Scientist: The target is a gamma-glutamylcyclotransferase family protein from Seonamhaeicola, with this sequence: MNKQYYFVYGTLKKGYCNHKLLRDSKKIRDYITRPEYSMVNLQSFPGVVKNGNTAIHGEIYEVVDEMIEKSLDKLEGYYKPNNKENLFNKEYFDIEGEKVFIYILNTSKVAIEKYQIIPTGKW

The starting binder is: MREKAKKLLEIVKEEGYVSLPIPGFLAQVNIIDLDEDSEVPFYYNLKVLIDGSSSAKEVTDDEEAIDAMEKYLKLYLEELEKQQ

Folding the sequences together gives this model.
């Protein structure tokens, strides 16, 4: 059985416009990351980058359907590993031995200095 | 410009996406497939980021997707000209 866990912090959250992609996936819990990120306000959606001091507030989903995983990747503009064309890169962090995917903004494509930081880590 | 936008939508339909990235500008158009329970089988996700601003849009209609892609293509060419 394919079980993959995704931490979502923006428009995929329950009550937000893209949540329909996770409609059939099980929400595991609300989650707050370690304070090692920054949240960038891209206005129409947020982006998270590493090596900051902000804890990110979000939700963890269990995704068992590969079609849903492909749709999440497409929504986030993640096409291939280490592809310069990606809007977000797909990375992971560990929770109690479980790998949890997180979409990290590709700073080689987005000049984050032109956008505001969301210091609360909450979008 | 609209003929080029139509050709780009054909590529989106064949490849699943198109990305127009240059320094300071990114436009992406993606096909997002939906499940059988959905009212439509898929939609176009259209994003553009330019100089501290962004737009994100969902459309199911080809003409609306072409309208947006035409706008993105004009912005793309304007940005390329600035960098020359």
């Amino acid at each position: 059985m394919n079980k993959q866990y995704y931490f979502v912090y923006g428009t995929l959250k329950k009550g937000y416009c893209n949540h329909k992609l996770l409609r059939d996936s099980k929400k595991i819990r609300d989650y707050i990351t370690r304070p090692e990120y920054s949240m960038v306000n891209l206005q129409s959606f947020p982006g998270v980058v590493k090596n900051g001091n902000t804890a990110i507030h979000g939700e963890i989903y269990e995704v068992v359907d590969e079609m849903i995983e492909k749709s999440l990747d497409k929504l986030e503009g993640y096409y291939k590993p280490n592809n310069k064309e990606n809007l977000f890169n797909k990375e992971y962090f560990d929770i109690e031995g479980e790998k949890v995917f997180i979409y990290i903004l590709n700073t080689s494509k987005v000049a984050i200095e032109k956008y505001q930081i969301i210091p609360t880590g909450k979008w | 410009m609209r003929e080029k936008a139509k050709k780009l939508l054909e590529i989106v339909k064949e490849e699943g996406y198109v990305s127009l990235p240059i320094p300071g500008f990114l436009a992406q158009v993606n096909i997002i497939d939906l499940d059988e329970d959905s009212e439509v089988p898929f939609y176009y996700n259209l994003k553009v980021l330019i100089d501290g601003s962004s737009s994100a849009k969902e459309v199911t209609d080809d003409e609306e997707a072409i309208d947006a892609m035409e706008k993105y293509l004009k912005l793309y060419l304007e940005e390329l000209e600035k960098q020359q």

Where do they meet?

Colleague: Binder strands lie across the target's helices and loops. The target offers nonpolar side chains at Leu21, Leu42, Phe45, Leu75, Leu87 and Val110, an aromatic ring at Tyr79, and positive charges including Lys20, Arg23, Lys74 and Lys109. All structures and binding effects here are calculated, and only experiments could confirm them.

Scientist: The first round swaps binder residues with p.Tyr17Ser, p.Leu26Trp and p.Asn45Arg. What happens?

Colleague: Predicted affinity is far lower. Binder Tyr17 originally rests against target Tyr79, Leu26 against target Leu87 and Lys109, and Asn45 grazes target Leu75. The variant has no reliable placement. Losing a ring or crowding the interface could be responsible, but the swaps can't be separated.

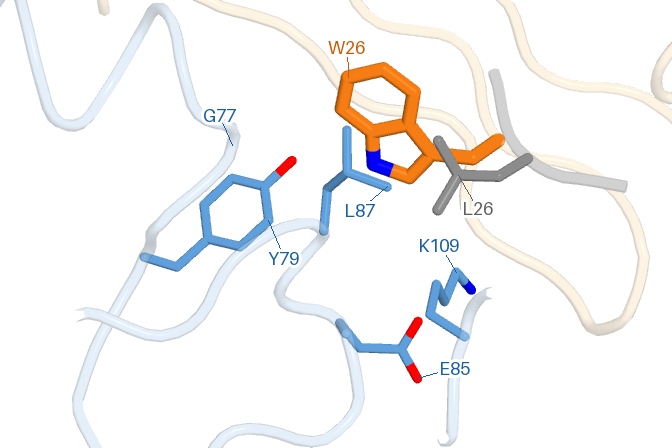
The p.Leu26Trp swap near target Leu87 and Lys109, with the old side chain gray, the new one orange and target residues blue. Each close-up shows one of several predicted models, with close polar atoms joined by dashes; some don't hold up in repeat predictions, and the text doesn't count them.

Scientist: What about p.Pro21Val, p.Asp51Thr and p.Ser55Trp?

Colleague: Predicted affinity is about the same, so the start remains the working design. Valine takes over proline's contact with target Lys109, and tryptophan, like serine, only brushes target Ser44. Threonine gives up the loop's salt bridge to target Lys114. That bridge may matter little, or new contacts elsewhere may compensate.

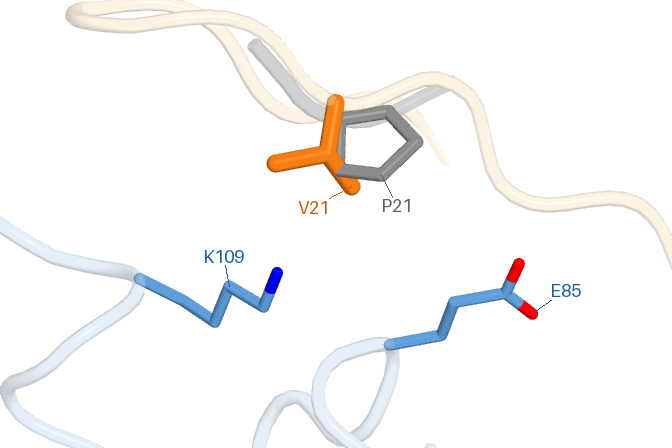
The p.Pro21Val swap beside target Glu85 and Lys109.

Scientist: And p.Asn30Tyr, p.Ile32Asp and p.Gly52Tyr?

Colleague: The calculation strongly disfavors them and finds no convincing arrangement. In the working design, Asn30 hydrogen-bonds to target Tyr79 and the Lys74 backbone, Ile32 nestles against target Leu21, Lys74 and Leu75, and Gly52's backbone bonds to target Gln43. Either bulky tyrosine, or a charge beside leucines, could disrupt that fit.

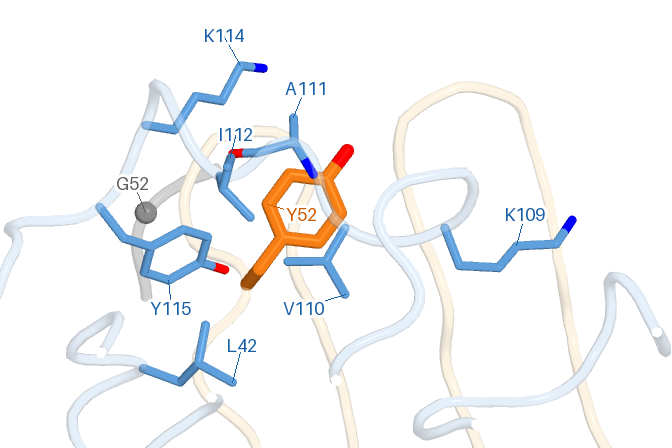
The p.Gly52Tyr swap laid onto the earlier pose, near target Leu42, Val110 and Tyr115.

Scientist: How do p.Tyr17Glu and p.Leu26Asn fare?

Colleague: The variant is predicted to bind more weakly, and its position is uncertain. Both strand residues become small or charged polar groups, probably poorer partners for target Tyr79 and Leu87 than a ring and a leucine.

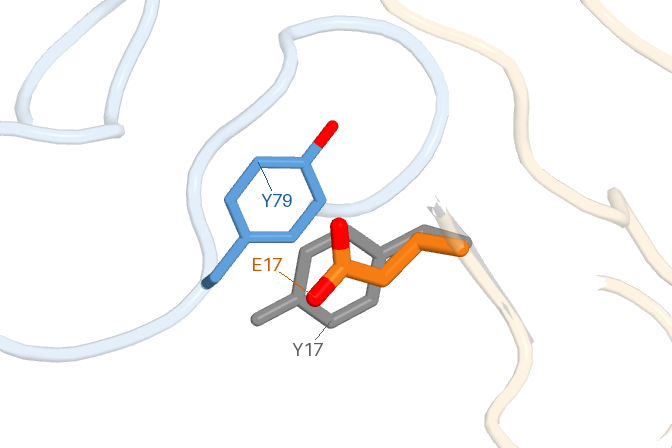
The p.Tyr17Glu swap laid onto the earlier pose, beside target Tyr79.

Scientist: Suppose we take p.Tyr17Val with p.Ser53Val?

Colleague: By the model, binding is much less likely, with no dependable docking. Valine is nonpolar but lacks the reach of the ring that meets target Tyr79. Binder Ser53 bonds to target Tyr115 through its backbone, which a branched side chain might displace.

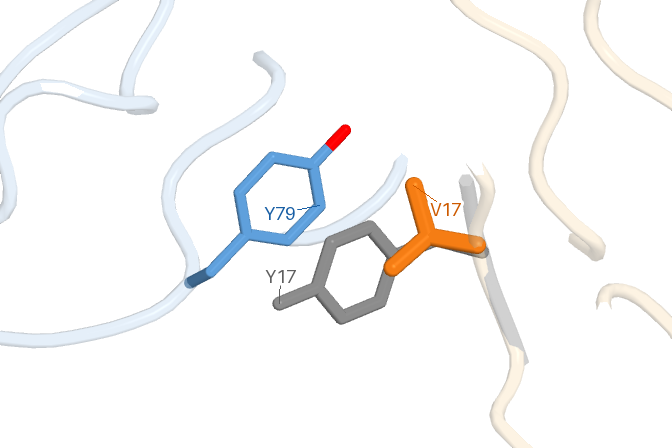
The p.Tyr17Val swap laid onto the earlier pose, beside target Tyr79.

Scientist: Then p.Tyr17Lys with p.Ser53Ile?

Colleague: Predicted affinity is much lower, and the same two contacts give way to an unresolved complex. Every replacement for binder Tyr17 so far removes its ring, suggesting that aromatic contact with target Tyr79 helps. Each comes with other swaps, though, so that remains an inference.

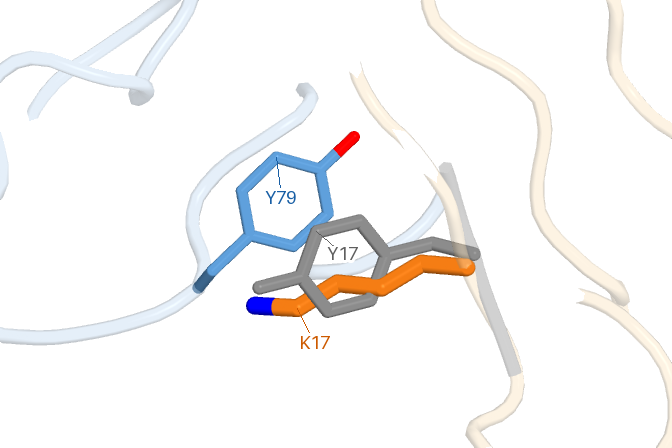
The p.Tyr17Lys swap laid onto the earlier pose, beside target Tyr79.

Scientist: What does p.Asp35Leu do alone?

Colleague: It is computed to be unfavorable. This loop aspartate forms a salt bridge with target Arg23, despite sitting near the like-charged target Asp24. With leucine, the binder adopts a different pose, putting that residue against target Ser108 through Ala111, with a backbone hydrogen bond to Lys109. The charge may help set the original orientation.

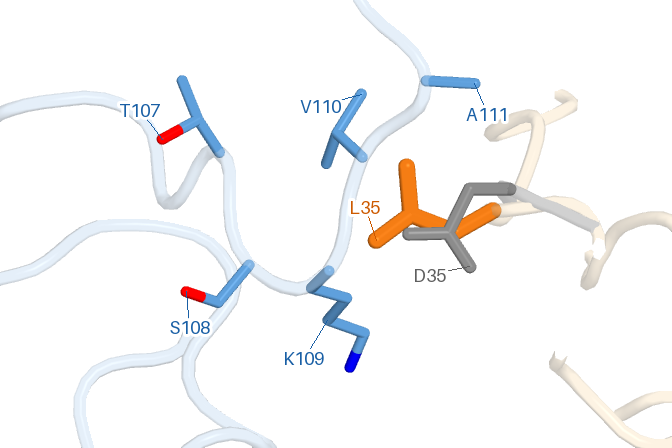
The p.Asp35Leu swap near target Ser108, Lys109, Val110 and Ala111, with the old binder laid onto the new pose.

Scientist: And p.Ile32Val?

Colleague: That variant is predicted to bind far more weakly, without a trustworthy placement. Valine is just a carbon short of the isoleucine touching target Leu21, Lys74 and Leu75. This particular design may depend on that reach, though the contacts hardly explain so large an effect.

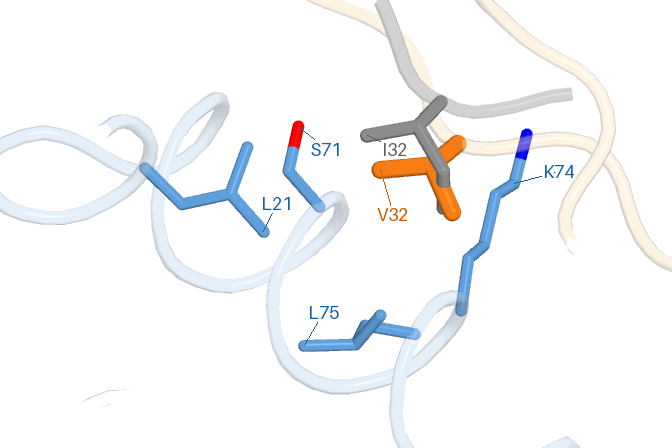
The p.Ile32Val swap among target Leu21, Ser71, Lys74 and Leu75.

Scientist: What comes of p.Glu58Asn?

Colleague: Predicted affinity is far higher, and this becomes the working design. On the binder's fourth strand, a salt bridge to target Lys20 is exchanged for a hydrogen bond to target Asn18. Binder Ser19 gains contact with target Glu85, Leu49 with target Leu87, and Ile31's backbone with target Lys74, while Pro21 leaves target Lys109. The shorter, neutral amide may let the strands settle better, and an exposed salt bridge often contributes little.

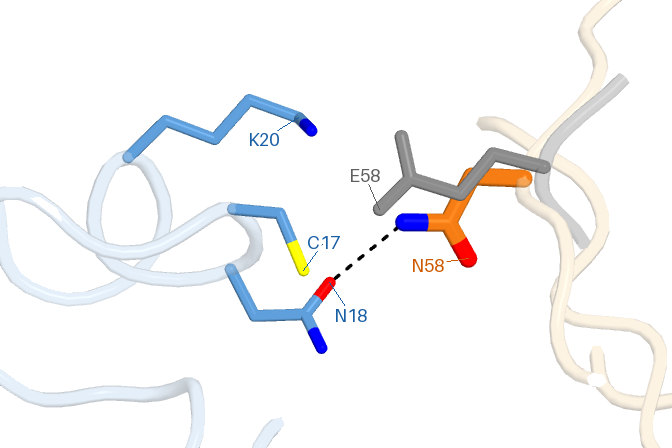
The p.Glu58Asn swap near target Asn18 and Lys20.

Scientist: Building on that, how is p.Gln28Met?

Colleague: The calculation disfavors it. On the second strand, glutamine lies against target Tyr79 and hydrogen-bonds to it and to the target's Glu85 backbone. Methionine touches Tyr79 and target Leu87 but loses those bonds, and nearby binder residues lose contacts too. The amide seems to hold this region in register.

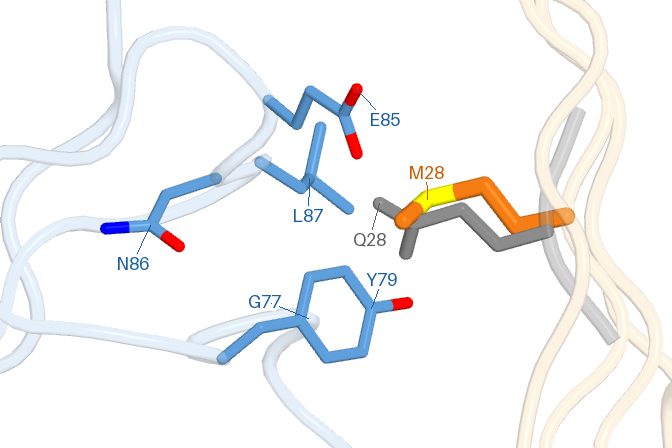
The p.Gln28Met swap near target Tyr79, Glu85 and Leu87.

Scientist: What about p.Leu49Ala?

Colleague: Binding is far less likely, by the model, and no clear complex emerges. This third-strand leucine sits among target Leu42, Phe45, Leu87 and Val110. Alanine's methyl group probably leaves that hydrophobic patch unfilled.

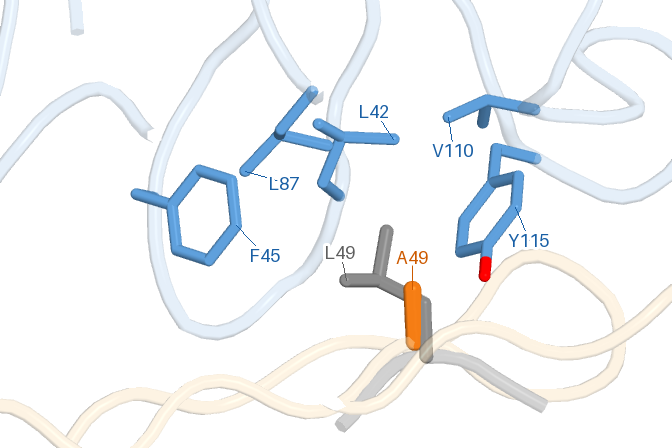
The p.Leu49Ala swap laid onto the earlier pose, among target Leu42, Phe45, Leu87 and Val110.

Scientist: Now p.Ile31Leu, p.Asp37Glu and p.Tyr43Met together?

Colleague: The variant is predicted to bind more tightly, so all three join the working design. Leu31 keeps the backbone bond to target Lys74, and Met43 lies along target Lys20 as tyrosine did. The longer Glu37 reaches target Arg23 for a salt bridge, while staying near target Asp24. Binder Ile32 also picks up target Ser71. The bridge is a plausible contributor, but no swap is isolated.

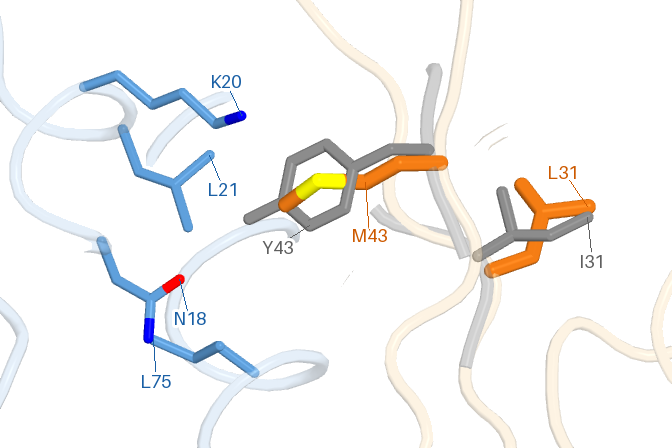
The p.Tyr43Met and p.Ile31Leu swaps near target Lys20, Leu21 and Leu75.

Scientist: How does p.Asn45Ser turn out?

Colleague: It is computed to be strongly unfavorable. The third-strand asparagine only skims target Lys74 and Leu75, and serine still skims Leu75, while binder Pro21 regains target Lys109. These small shifts don't explain the drop.

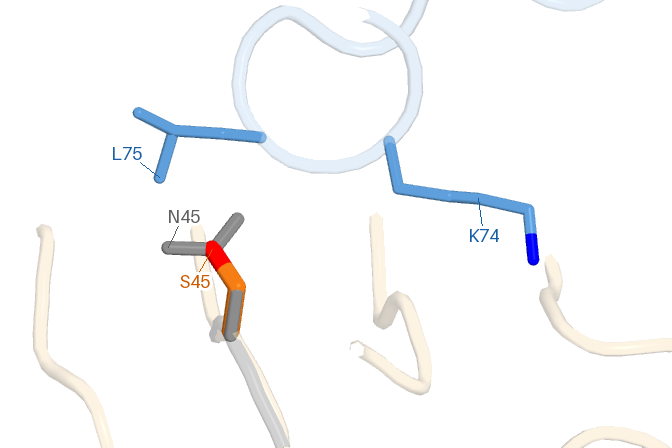
The p.Asn45Ser swap near target Lys74 and Leu75.

Scientist: And p.Ser19Thr?

Colleague: Predicted affinity is essentially unchanged, and serine stays. Threonine still touches target Glu85 but lacks serine's hydrogen bond to its backbone, and binder Pro21 loses contact with Glu85. Those interactions appear dispensable here.

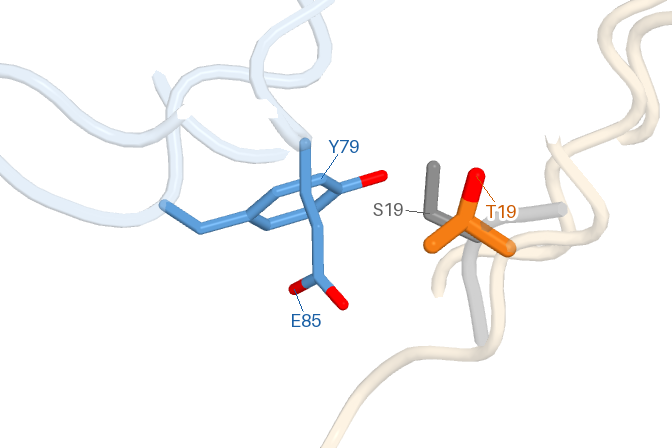
The p.Ser19Thr swap near target Tyr79 and Glu85.

Scientist: What happens with p.Leu26Tyr and p.Ser38Glu?

Colleague: Predicted affinity is lower. Where leucine touches target Leu87, tyrosine also reaches target Asn86 and Lys109 and hydrogen-bonds to the Glu85 and Leu87 backbones. Glu38 turns a hydrogen bond with target Arg23 into a salt bridge. However, binder Leu49 loses target Val110, and Ser19 loses its bond to Glu85. The ring may shift the strands, or another acid may crowd a loop already carrying Asp35 and Glu37.

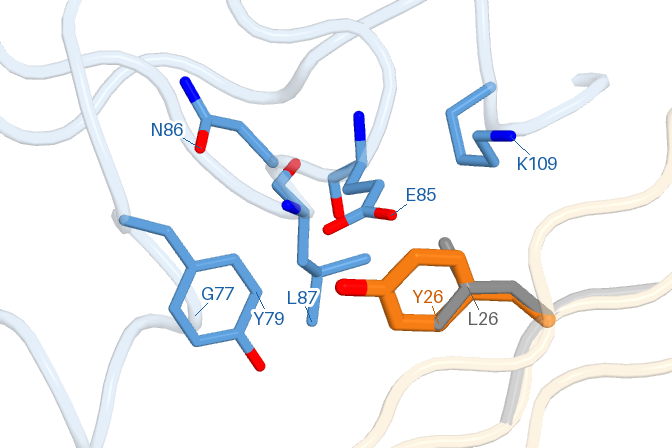
The p.Leu26Tyr swap near target Glu85, Asn86, Leu87 and Lys109.

Scientist: What about p.Pro21Ser with p.Ile32Val?

Colleague: The calculation favors the pair, and both enter the working design. Proline's contact with target Glu85 gives way to a serine hydrogen bond with target Lys109. Val32 keeps target Ser71 and Lys74 and trades Leu75 for Leu21, while binder Asn45 closes against Leu75. Binder Ser19 and Leu31 lose their hydrogen bonds to the target. The same valine is strongly disfavored in the starting design, so its effect seems to depend on Ser21, the swaps already adopted, or both.

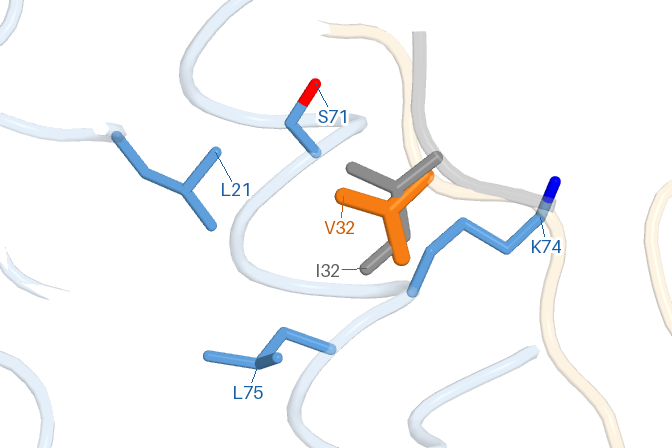
The p.Ile32Val swap among target Leu21, Ser71, Lys74 and Leu75.

Scientist: And p.Leu34Met with p.Ile50Met?

Colleague: The design is predicted to bind about as tightly as before, so neither is kept. Loop residue Met34 meets target Lys20 and Leu21 more fully than leucine does, while Met50, like isoleucine, just grazes target Tyr115. The extra contact brings no evident computed gain.

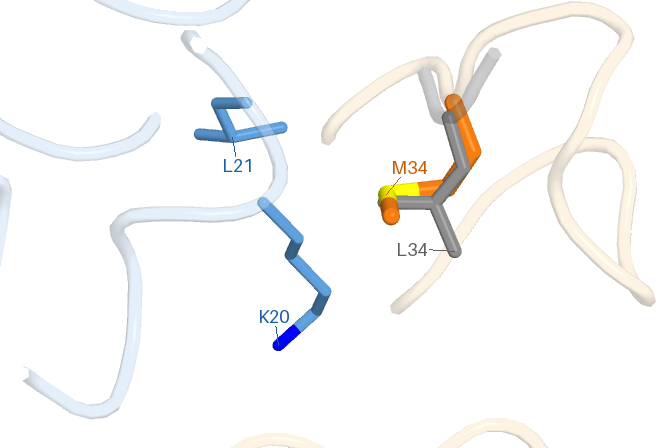
The p.Leu34Met swap near target Lys20 and Leu21.

Scientist: Which design comes out best overall?

Colleague: The one carrying p.Pro21Ser, p.Ile31Leu, p.Ile32Val, p.Asp37Glu, p.Tyr43Met and p.Glu58Asn. Its predicted affinity is far higher than the start's, and its interface is confidently modelled.

Its sequence is: MREKAKKLLEIVKEEGYVSLSIPGFLAQVNLVDLDEESEVPFMYNLKVLIDGSSSAKNVTDDEEAIDAMEKYLKLYLEELEKQQ

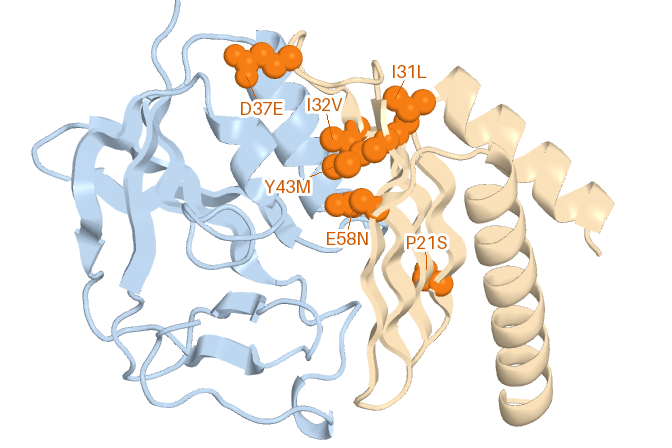
The final complex, with the target pale blue, the binder pale orange and side chains that differ from the start as orange spheres.

Scientist: So what does this target want from a binder?

Colleague: The predictions favor a substantial hydrophobic side chain at binder position 49, against target Leu42, Phe45 and Val110, and a compact one at 32, near target Leu21, with its best size depending on context. Around target Tyr79 they favor the Gln28 amide and probably Asn30 and the Tyr17 ring, with Leu26 beside target Leu87. Asp35, and possibly Glu37, suits target Arg23, while neutral Asn58 facing target Asn18 is preferred over a glutamate paired with Lys20. Asn45 is worth keeping, though the reason is unclear.

They argue against shrinking Leu49 or Asn45, making Gln28 or Asp35 nonpolar, and, less certainly, adding bulk at 52 and 53, where the binder's backbone bonds to the target. Added contacts or salt bridges alone don't guarantee higher predicted affinity.